# Designing a minibinder against an ArsR/SmtB transcription factor

The target is an ArsR/SmtB family transcription factor from Arcanobacterium. Its binding site is mostly helical, with nonpolar surfaces bordered by charged side chains.

Target sequence: MSKTNENEEREQCDALAETAALFKALGSPKRLALVSLMTKKAMTVSELAQAANMAQPLASQHLKVLREAGIVTSIREGMSVRYELADHHVAHIVEDALLHTAEPHTHTSGTQPTNN

The starting binder has 76 residues and three helices: VDGSDDRFLELLAKLFAALRSGNEDEARAIAAALMRIIREDDDDDDDEDEDEEDGEDEEIIAKLILKLARYFLEHS

Binder helix 1 lies against the target between Leu16 and Lys24, and helix 2 reaches target Lys24, Gly27 and Lys30. An acidic loop leads into helix 3, which covers target Phe23, Leu26, Pro29, Leu32 and the helix from His89 to Thr101.

All structures here are computer models, and every outcome is a prediction from evaluating them, with nothing measured. Each variant adds mutations to the incumbent, the best design so far, and is compared with it. Mutations always refer to the binder.

## Variant 1

The mutations are Leu9→Ile, Ala13→Phe and Ile60→Tyr. Binder Leu9 rests on target Leu16, which Ala13 grazes, while Ile60 meets target Leu98 and Thr101.

Predicted binding is sharply reduced. No reliable complex emerges, so crowding by the new rings is only a possible explanation.

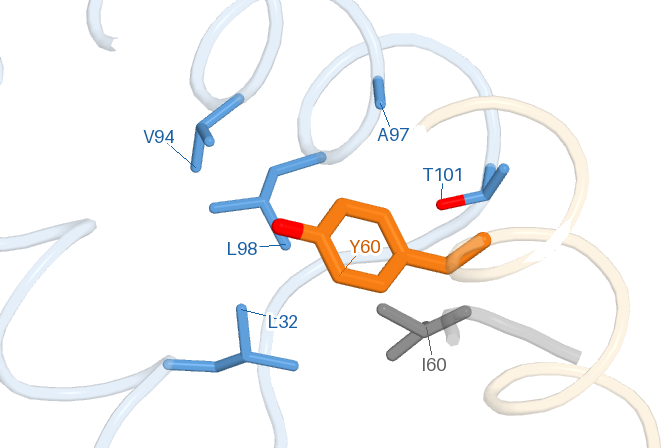
Ile60→Tyr near target Leu98 and Thr101, with the old side chain gray, the new one orange and target residues blue. Throughout, dashed lines are the polar contacts of just the one model drawn; the discussion ignores those that don't recur across predictions.

## Variant 2

Glu53→Tyr in the loop and Glu59→Met in helix 3 replace two glutamates that lack steady target contacts.

Predicted binding is improved, and this becomes the incumbent. Binder Tyr53 lies against target Pro29, while Met59 finds no regular partner. Aromatic rings pack well on proline, making the tyrosine a plausible contributor, although neither mutation is tested alone.

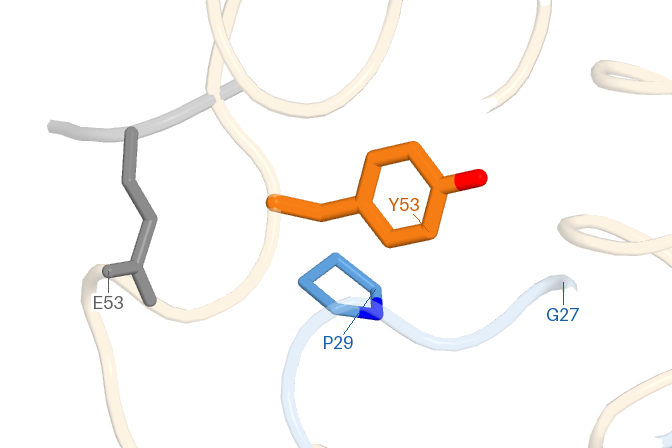
Glu53→Tyr beside target Gly27 and Pro29, with the old binder overlaid on the new pose.

## Variant 3

Leu12→Phe and Ala13→Leu accompany Leu64→Ile. Binder Leu12 touches target Leu16, Thr19, Ala20 and Phe23, and Ala13 skims target Leu16. In helix 3, Leu64 sits in a pocket of target Leu26, Leu32, Ile93, Val94 and Ala97.

The combination is predicted to diminish binding greatly. The binder cannot be placed with confidence; reshaping two closely surrounded side chains at once may spoil the fit.

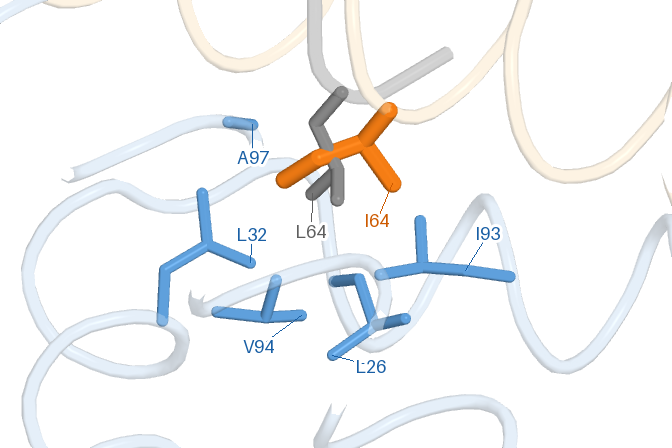
Leu64→Ile among target Leu26, Leu32, Ile93, Val94 and Ala97.

## Variant 4

This variant combines Ile38→Trp, Asp49→Asn, Asp57→Ile and Lys67→Thr. In the binder, Ile38 contacts target Lys24 and Gly27, Asp49 has no steady partner, Asp57 meets target Pro29, and Lys67 lies along target Ile93 and Ala97.

Predicted binding is greatly reduced, with no dependable arrangement of the chains. Packing against glycine brings a side chain close to the backbone, so tryptophan may lack room.

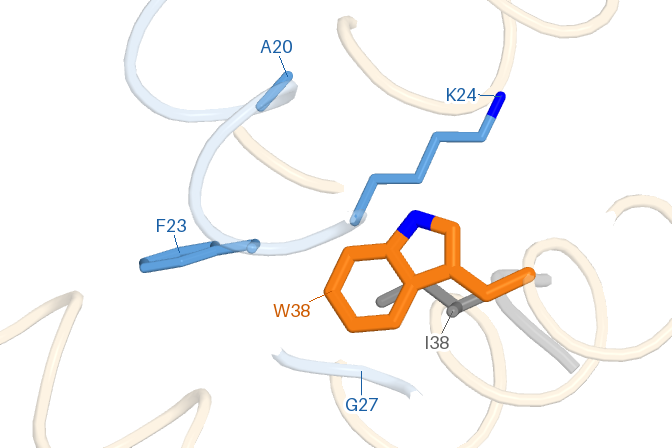
Ile38→Trp near target Phe23, Lys24 and Gly27.

## Variant 5

Here the mutations are Phe8→Tyr, Phe16→Leu, Asp46→Asn and Leu64→Glu. Binder Phe8 covers target Ala20 and Lys24, Phe16 meets target Leu16, Asp46 brushes target Leu58, and Leu64 occupies its pocket.

The set is predicted to diminish binding severely. No convincing complex forms. Burying glutamate's charge among nonpolar groups is the leading suspect, though the other mutations may contribute.

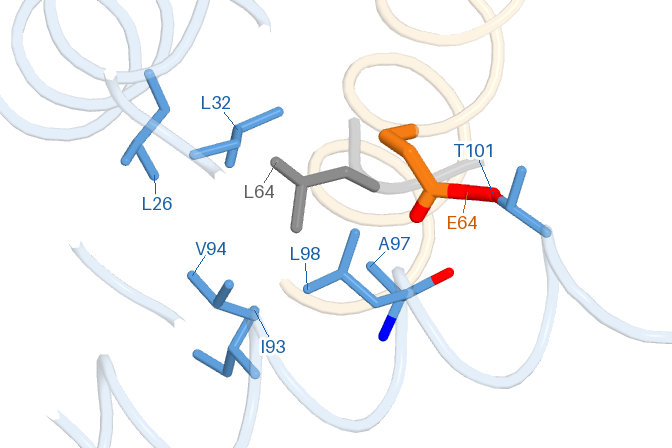
Leu64→Glu among target Leu26, Leu32, Val94 and Ala97.

## Variant 6

Asp5→Val and Phe16→His come with Lys67→Gln. Binder Asp5 forms a salt bridge with target Lys24, Phe16 touches target Leu16, and Lys67 meets target Ile93 and Ala97.

Predicted binding is reduced. The new valine and histidine hold no steady contacts, and the glutamine only grazes target Ile93. The binder shifts, bringing helix 2 onto target Phe23 while helix 1 sheds contacts, perhaps because the salt bridge helped position it.

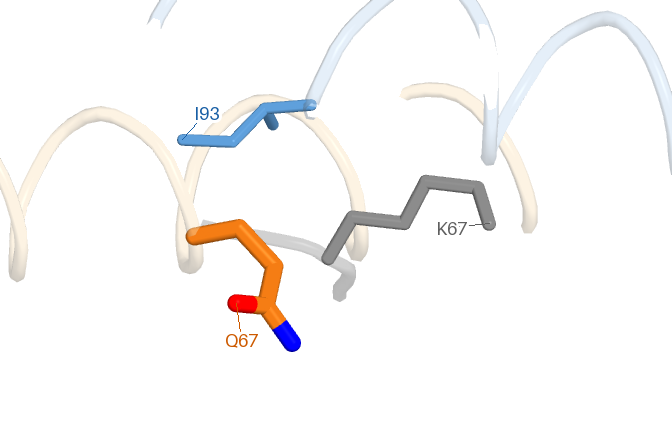
Lys67→Gln beside target Ile93, with the old binder overlaid on the new pose.

## Variant 7

Ile38→Glu joins Asp57→Trp, Ile61→Thr and Tyr71→Leu. Binder Ile38 contacts target Lys24 and Gly27. Along helix 3, Asp57 touches target Pro29, Ile61 meets target Gly27 and Leu32, and Tyr71 covers target His89 and Ile93.

Predicted binding is heavily reduced, and the binder's placement is uncertain. Making two interface isoleucines polar plausibly sacrifices hydrophobic packing.

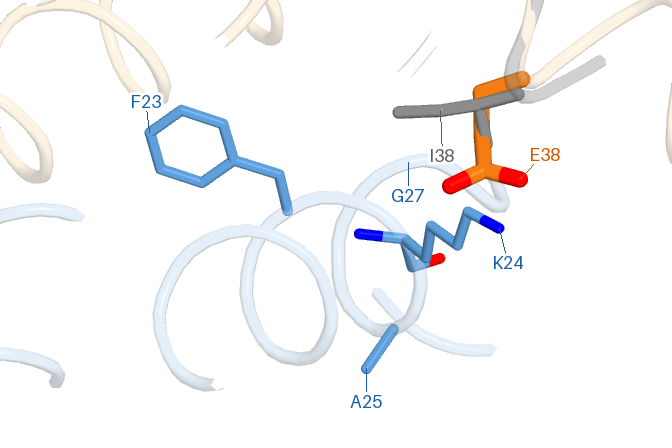
Ile38→Glu near target Phe23, Lys24 and Gly27.

## Variant 8

Asp47→Leu and Asp51→Glu alter loop residues without steady contacts, while Ile65→Phe changes a helix 3 residue resting on target Phe23.

Together they are predicted to boost binding, and all three carry forward. Binder Phe65 spans target Phe23 and Gly27. Leu47 in the loop just reaches target Gln61, and Glu51 skims target Pro29 and Lys30. The ring may fill space left by glycine's missing side chain, though its effect is not isolated.

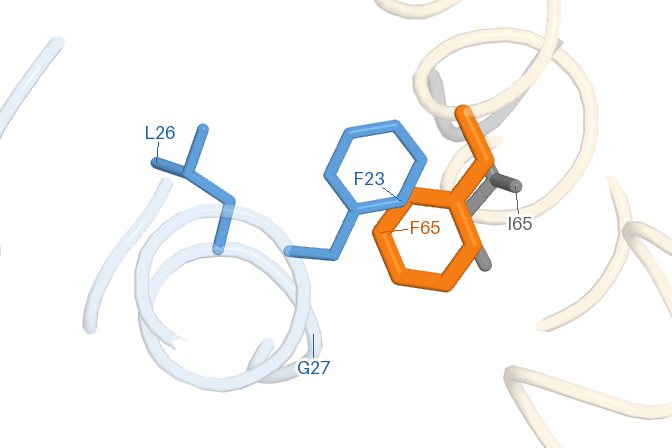
Ile65→Phe beside target Phe23, Leu26 and Gly27.

## Variant 9

Ala13→Leu comes with Leu34→Met, Asp41→Glu and Asp45→Ala in helix 2. Binder Ala13 grazes target Leu16, Leu34 grazes target Phe23, and neither aspartate has a steady partner.

Predicted binding is improved, giving a new incumbent. Binder Leu13 now rests on target Leu16, Met34 rests on target Phe23, and Glu41 pairs with target Lys24; Ala45 stays free. Elsewhere, binder Asp42 gains a salt bridge to target Arg31, and Leu47 gains packing and a backbone hydrogen bond with target His62. Longer side chains appear to close several small gaps.

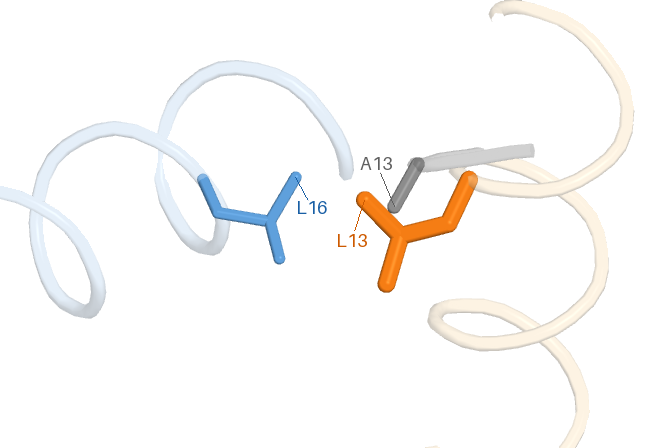
Ala13→Leu beside target Leu16.

## Variant 10

The mutations are Asp5→Glu, Ile60→Phe, Ile61→Leu and Phe65→Ile. Binder Asp5 pairs with target Lys24, and Ile60 touches target Leu98. Binder Ile61 contacts target Gly27, Ser28, Pro29 and Leu32, while Phe65 covers target Phe23 and Gly27.

Predicted binding is sharply reduced. Binder Phe60 adds target Leu32 and Thr101, but Glu5 loses the salt bridge, Leu61 loses target Ser28 and Leu32, and Ile65 loses target Gly27. The hydrogen bond to target His62 also disappears. These scattered losses probably outweigh the local gains.

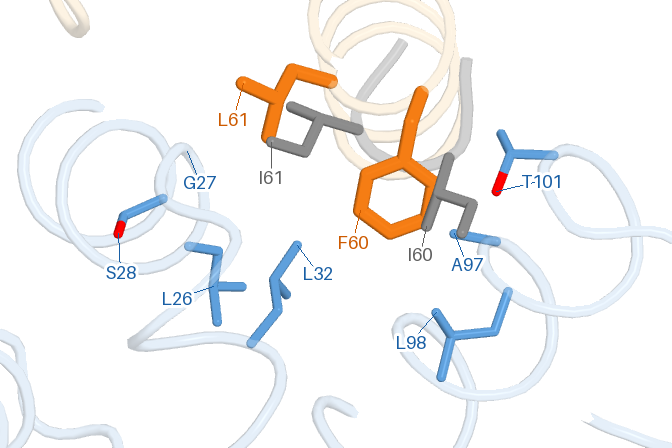
Ile61→Leu and Ile60→Phe near target Gly27, Ser28, Leu32 and Leu98.

## Variant 11

Asp5→Tyr, Leu13→Phe, Leu64→Lys and Phe65→Ile come together. The old residues respectively pair with target Lys24, touch target Leu16, fill the pocket by target Leu26, and cover target Phe23 and Gly27.

This is predicted to diminish binding greatly, and no trustworthy structure results. A buried lysine charge is a likely burden, compounded by removing a salt bridge.

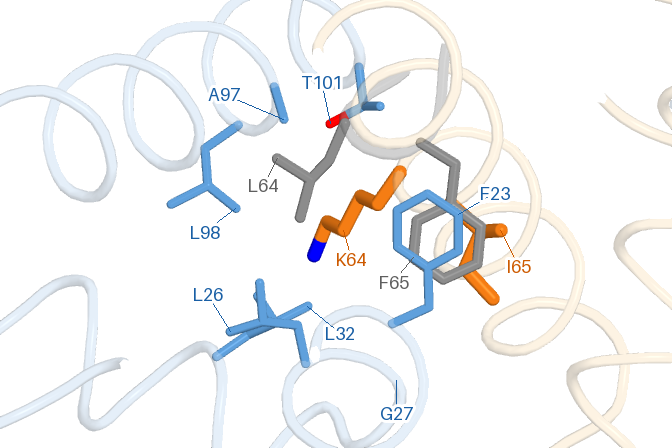
Leu64→Lys and Phe65→Ile near target Phe23, Leu26, Gly27 and Leu32.

## Variant 12

Ala32→Lys and Ile38→Val both lie in helix 2. The alanine has no regular contact, while the isoleucine meets target Lys24 and Gly27.

Predicted binding is essentially unchanged, and the incumbent stays. Valine keeps both contacts and the new lysine gains none, suggesting that a smaller branched nonpolar residue suffices at binder position 38.

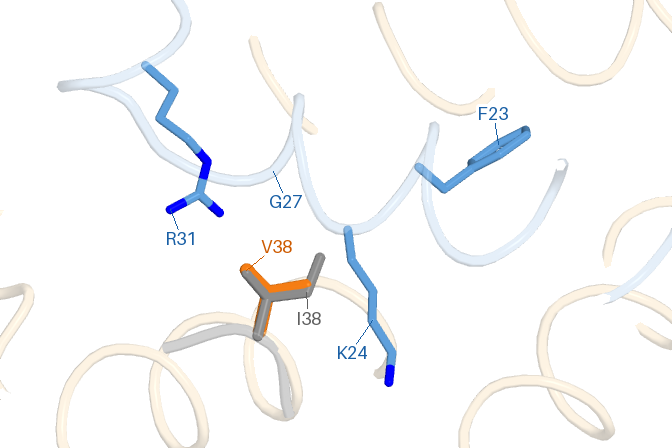
Ile38→Val beside target Lys24 and Gly27.

## Variant 13

This variant carries Leu13→Tyr, Glu48→Gln, Asp49→Trp and Asp57→Phe. Binder Leu13 touches target Leu16, Glu48 and Asp49 both form salt bridges with target Lys30, and Asp57 meets target Pro29.

Predicted binding is reduced. Binder Trp49 and Phe57 lie on target Pro29, but both salt bridges vanish and Tyr13 only brushes target Leu16. The salt bridge to target Arg31 and hydrogen bond to target His62 go too. Aromatic packing apparently fails to repay these losses.

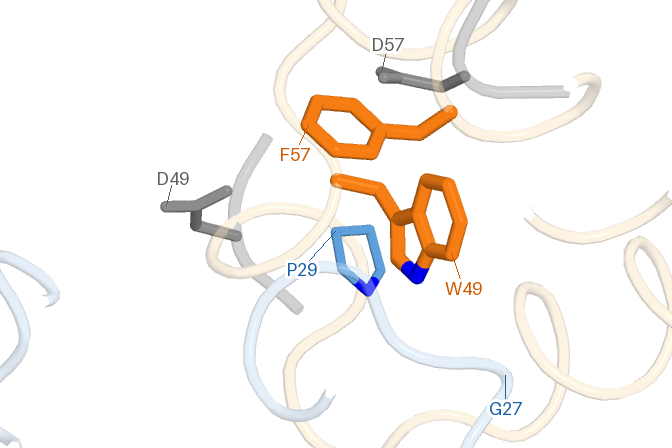
Asp49→Trp and Asp57→Phe near target Gly27 and Pro29, with the old binder overlaid on the new pose.

## Variant 14

Leu13→Val accompanies Phe65→Leu and Lys67→Leu. Binder Leu13 meets target Leu16, and Phe65 covers target Phe23 and Gly27. Binder Lys67 lies along target Asp96 and Ala97, forming a salt bridge with the aspartate.

These mutations are predicted to diminish binding. Binder Val13 keeps its contact, Leu65 no longer reaches target Gly27, and Leu67 keeps its packing without the charge pair. Shorter reach and lost electrostatic attraction could both matter.

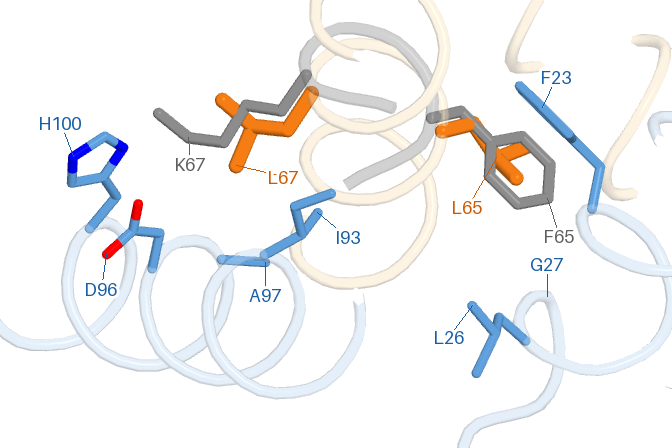
Lys67→Leu and Phe65→Leu near target Phe23, Gly27, Asp96 and Ala97.

## Variant 15

Tyr53→Leu changes a loop residue lying on target Pro29, and Ile60→Val shortens one touching target Leu98.

With predicted binding about unchanged, neither is kept. Leucine still covers the proline, while valine only skims target Ala97 and Leu98. The proline contact therefore seems not to require an aromatic ring.

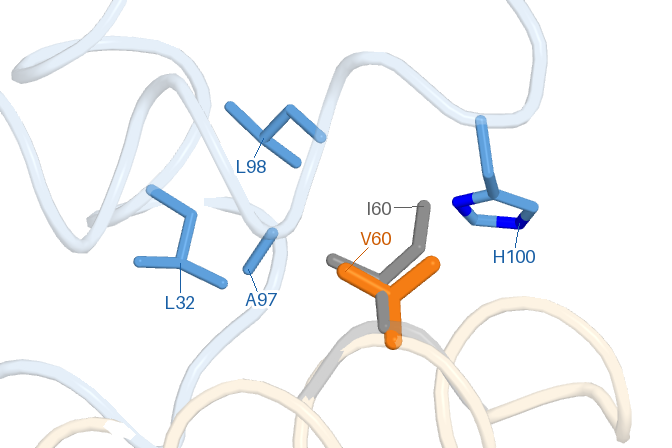
Ile60→Val near target Ala97 and Leu98.

## Variant 16

The mutations are Asp42→Asn, Leu47→Tyr and Leu68→Lys. Binder Asp42 pairs with target Arg31, and Leu47 contacts target Gln61 and His62, with a backbone hydrogen bond to the latter. Binder Leu68 sits on target Leu22 and Phe23.

Predicted binding is severely reduced. The model offers no secure placement, but putting a charge against nonpolar residues while removing a salt bridge is a plausible cause.

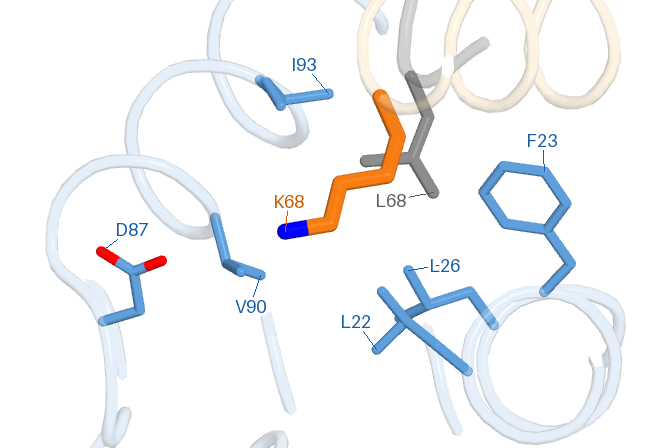
Leu68→Lys among target Leu22, Phe23, Leu26 and Val90.

## Variant 17

Phe16→Val, Tyr53→Trp, Lys67→Phe and Phe72→Tyr are combined. Binder Phe16 grazes target Thr19, Tyr53 covers target Pro29, and Lys67 engages target Asp96 and Ala97. Binder Phe72 contacts target Thr19, Leu22 and Phe23.

Predicted binding is greatly reduced. Binder Trp53 adds target Ser28, and Phe67 adds target His100 but forfeits the salt bridge. Binder Val16 has no steady contact, Tyr72 retains only target Thr19, and Leu64 loses target Ile93 and Val94. The added hydroxyl may suit this nonpolar surface poorly and unsettle helix 3.

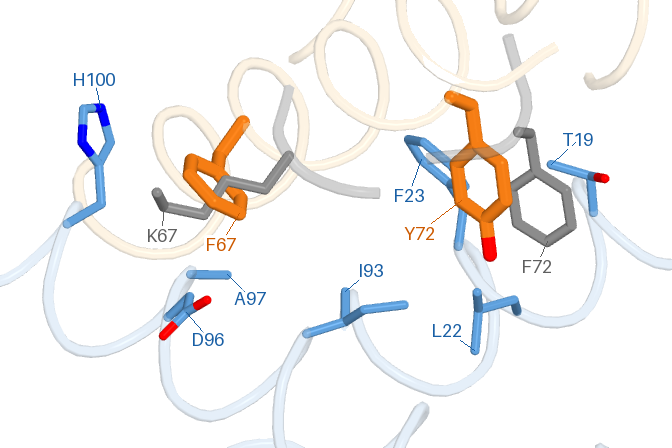
Lys67→Phe and Phe72→Tyr near target Thr19, Phe23, Asp96 and His100.

## Variant 18

Lys63→Thr, Leu64→Val and Phe72→Ile all shrink helix 3 side chains. Binder Lys63 touches target Ala97 and His100, Leu64 fills its pocket, and Phe72 meets target Thr19, Leu22 and Phe23.

The trio is predicted to boost binding and carries forward. Each touches less: binder Thr63 keeps target Ala97, Val64 keeps target Leu26, Leu32 and Val94, and Ile72 keeps target Phe23. However, binder Leu15, Phe65 and Lys67 gain target Phe23, Leu26 and Ile93, respectively. Smaller side chains may let their neighbors settle closer, though the contacts alone do not establish why.

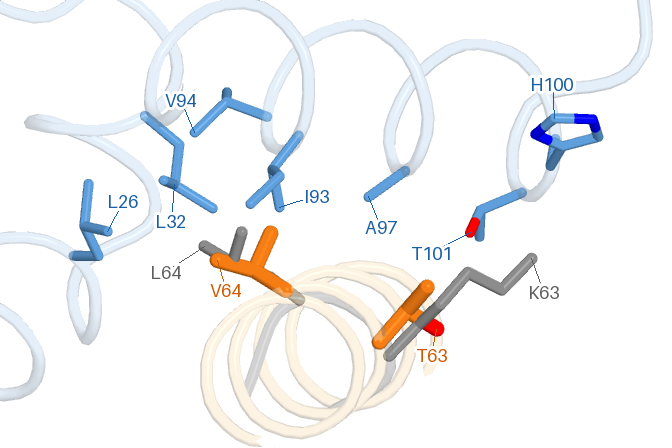
Leu64→Val and Lys63→Thr near target Leu26, Leu32, Val94 and Ala97.

## Variant 19

Asp49→Ser joins Asp57→Asn and Tyr71→Ala. Binder Asp49 pairs with target Lys30, Asp57 touches target Pro29, and Tyr71 covers target His89 and Ile93.

Predicted binding is roughly unchanged, so the incumbent stands. Serine loses the salt bridge, asparagine keeps the proline contact, and alanine scarcely reaches either partner. The lost interactions may contribute little, perhaps because they lie at the interface's rim.

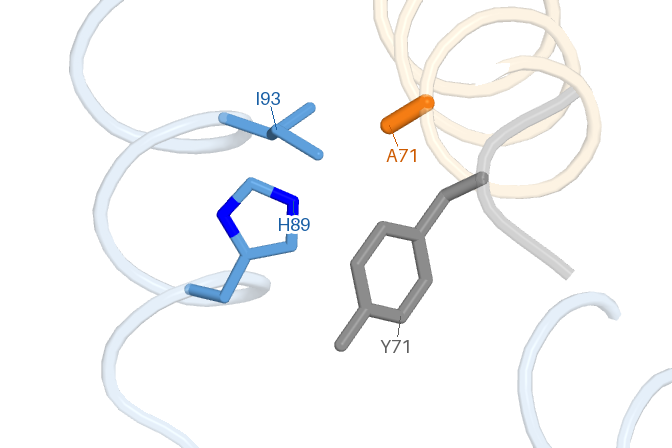
Tyr71→Ala beside target His89 and Ile93.

## The resulting design

Variant 18 is the best overall, combining its mutations with those of variants 2, 8 and 9. Predicted binding is greatly improved over the start, and the interface is modelled with confidence.

Final sequence: VDGSDDRFLELLLKLFAALRSGNEDEARAIAAAMMRIIREEDDDADLEDEEEYDGEDEMIIATVFLKLARYILEHS

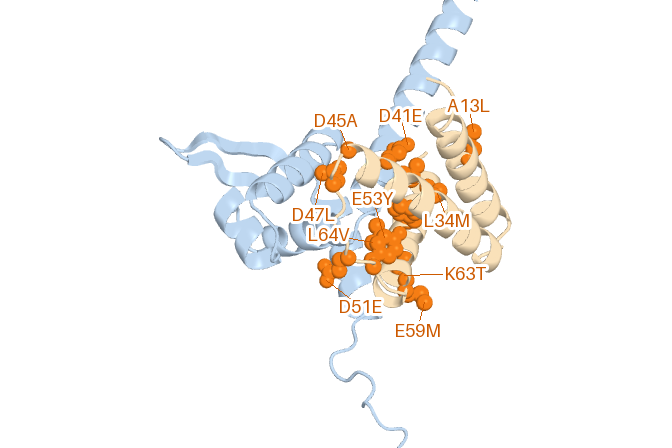
The final complex, with the target pale blue, the binder pale orange and side chains that differ from the start as orange spheres.

## What this target wants from a binder

The predictions favor a closely fitted nonpolar center, although grouped mutations leave individual preferences tentative. Binder Phe8, Leu12, Met34, Phe65, Leu68 and Ile72 surround target Phe23, while binder Val64 meets target Leu26, Leu32 and Val94. Favored binder choices include leucine at 13, compact branched nonpolar residues at 38, 61 and 64, phenylalanine at 65 to reach target Gly27, and tyrosine or leucine at 53 against target Pro29.

Around that center, the models favor complementary charges: binder Asp5 and Glu41 for target Lys24, Asp42 for target Arg31, and Lys67 near target Asp96. Binder Leu47 ties the loop to target His62, while binder positions 49 and 71 appear to tolerate small residues.

The predictions argue against charges at binder positions 64 and 68, polar groups at 61 and 72, bulky or charged residues at 38, and trading several salt bridges for extra aromatic bulk.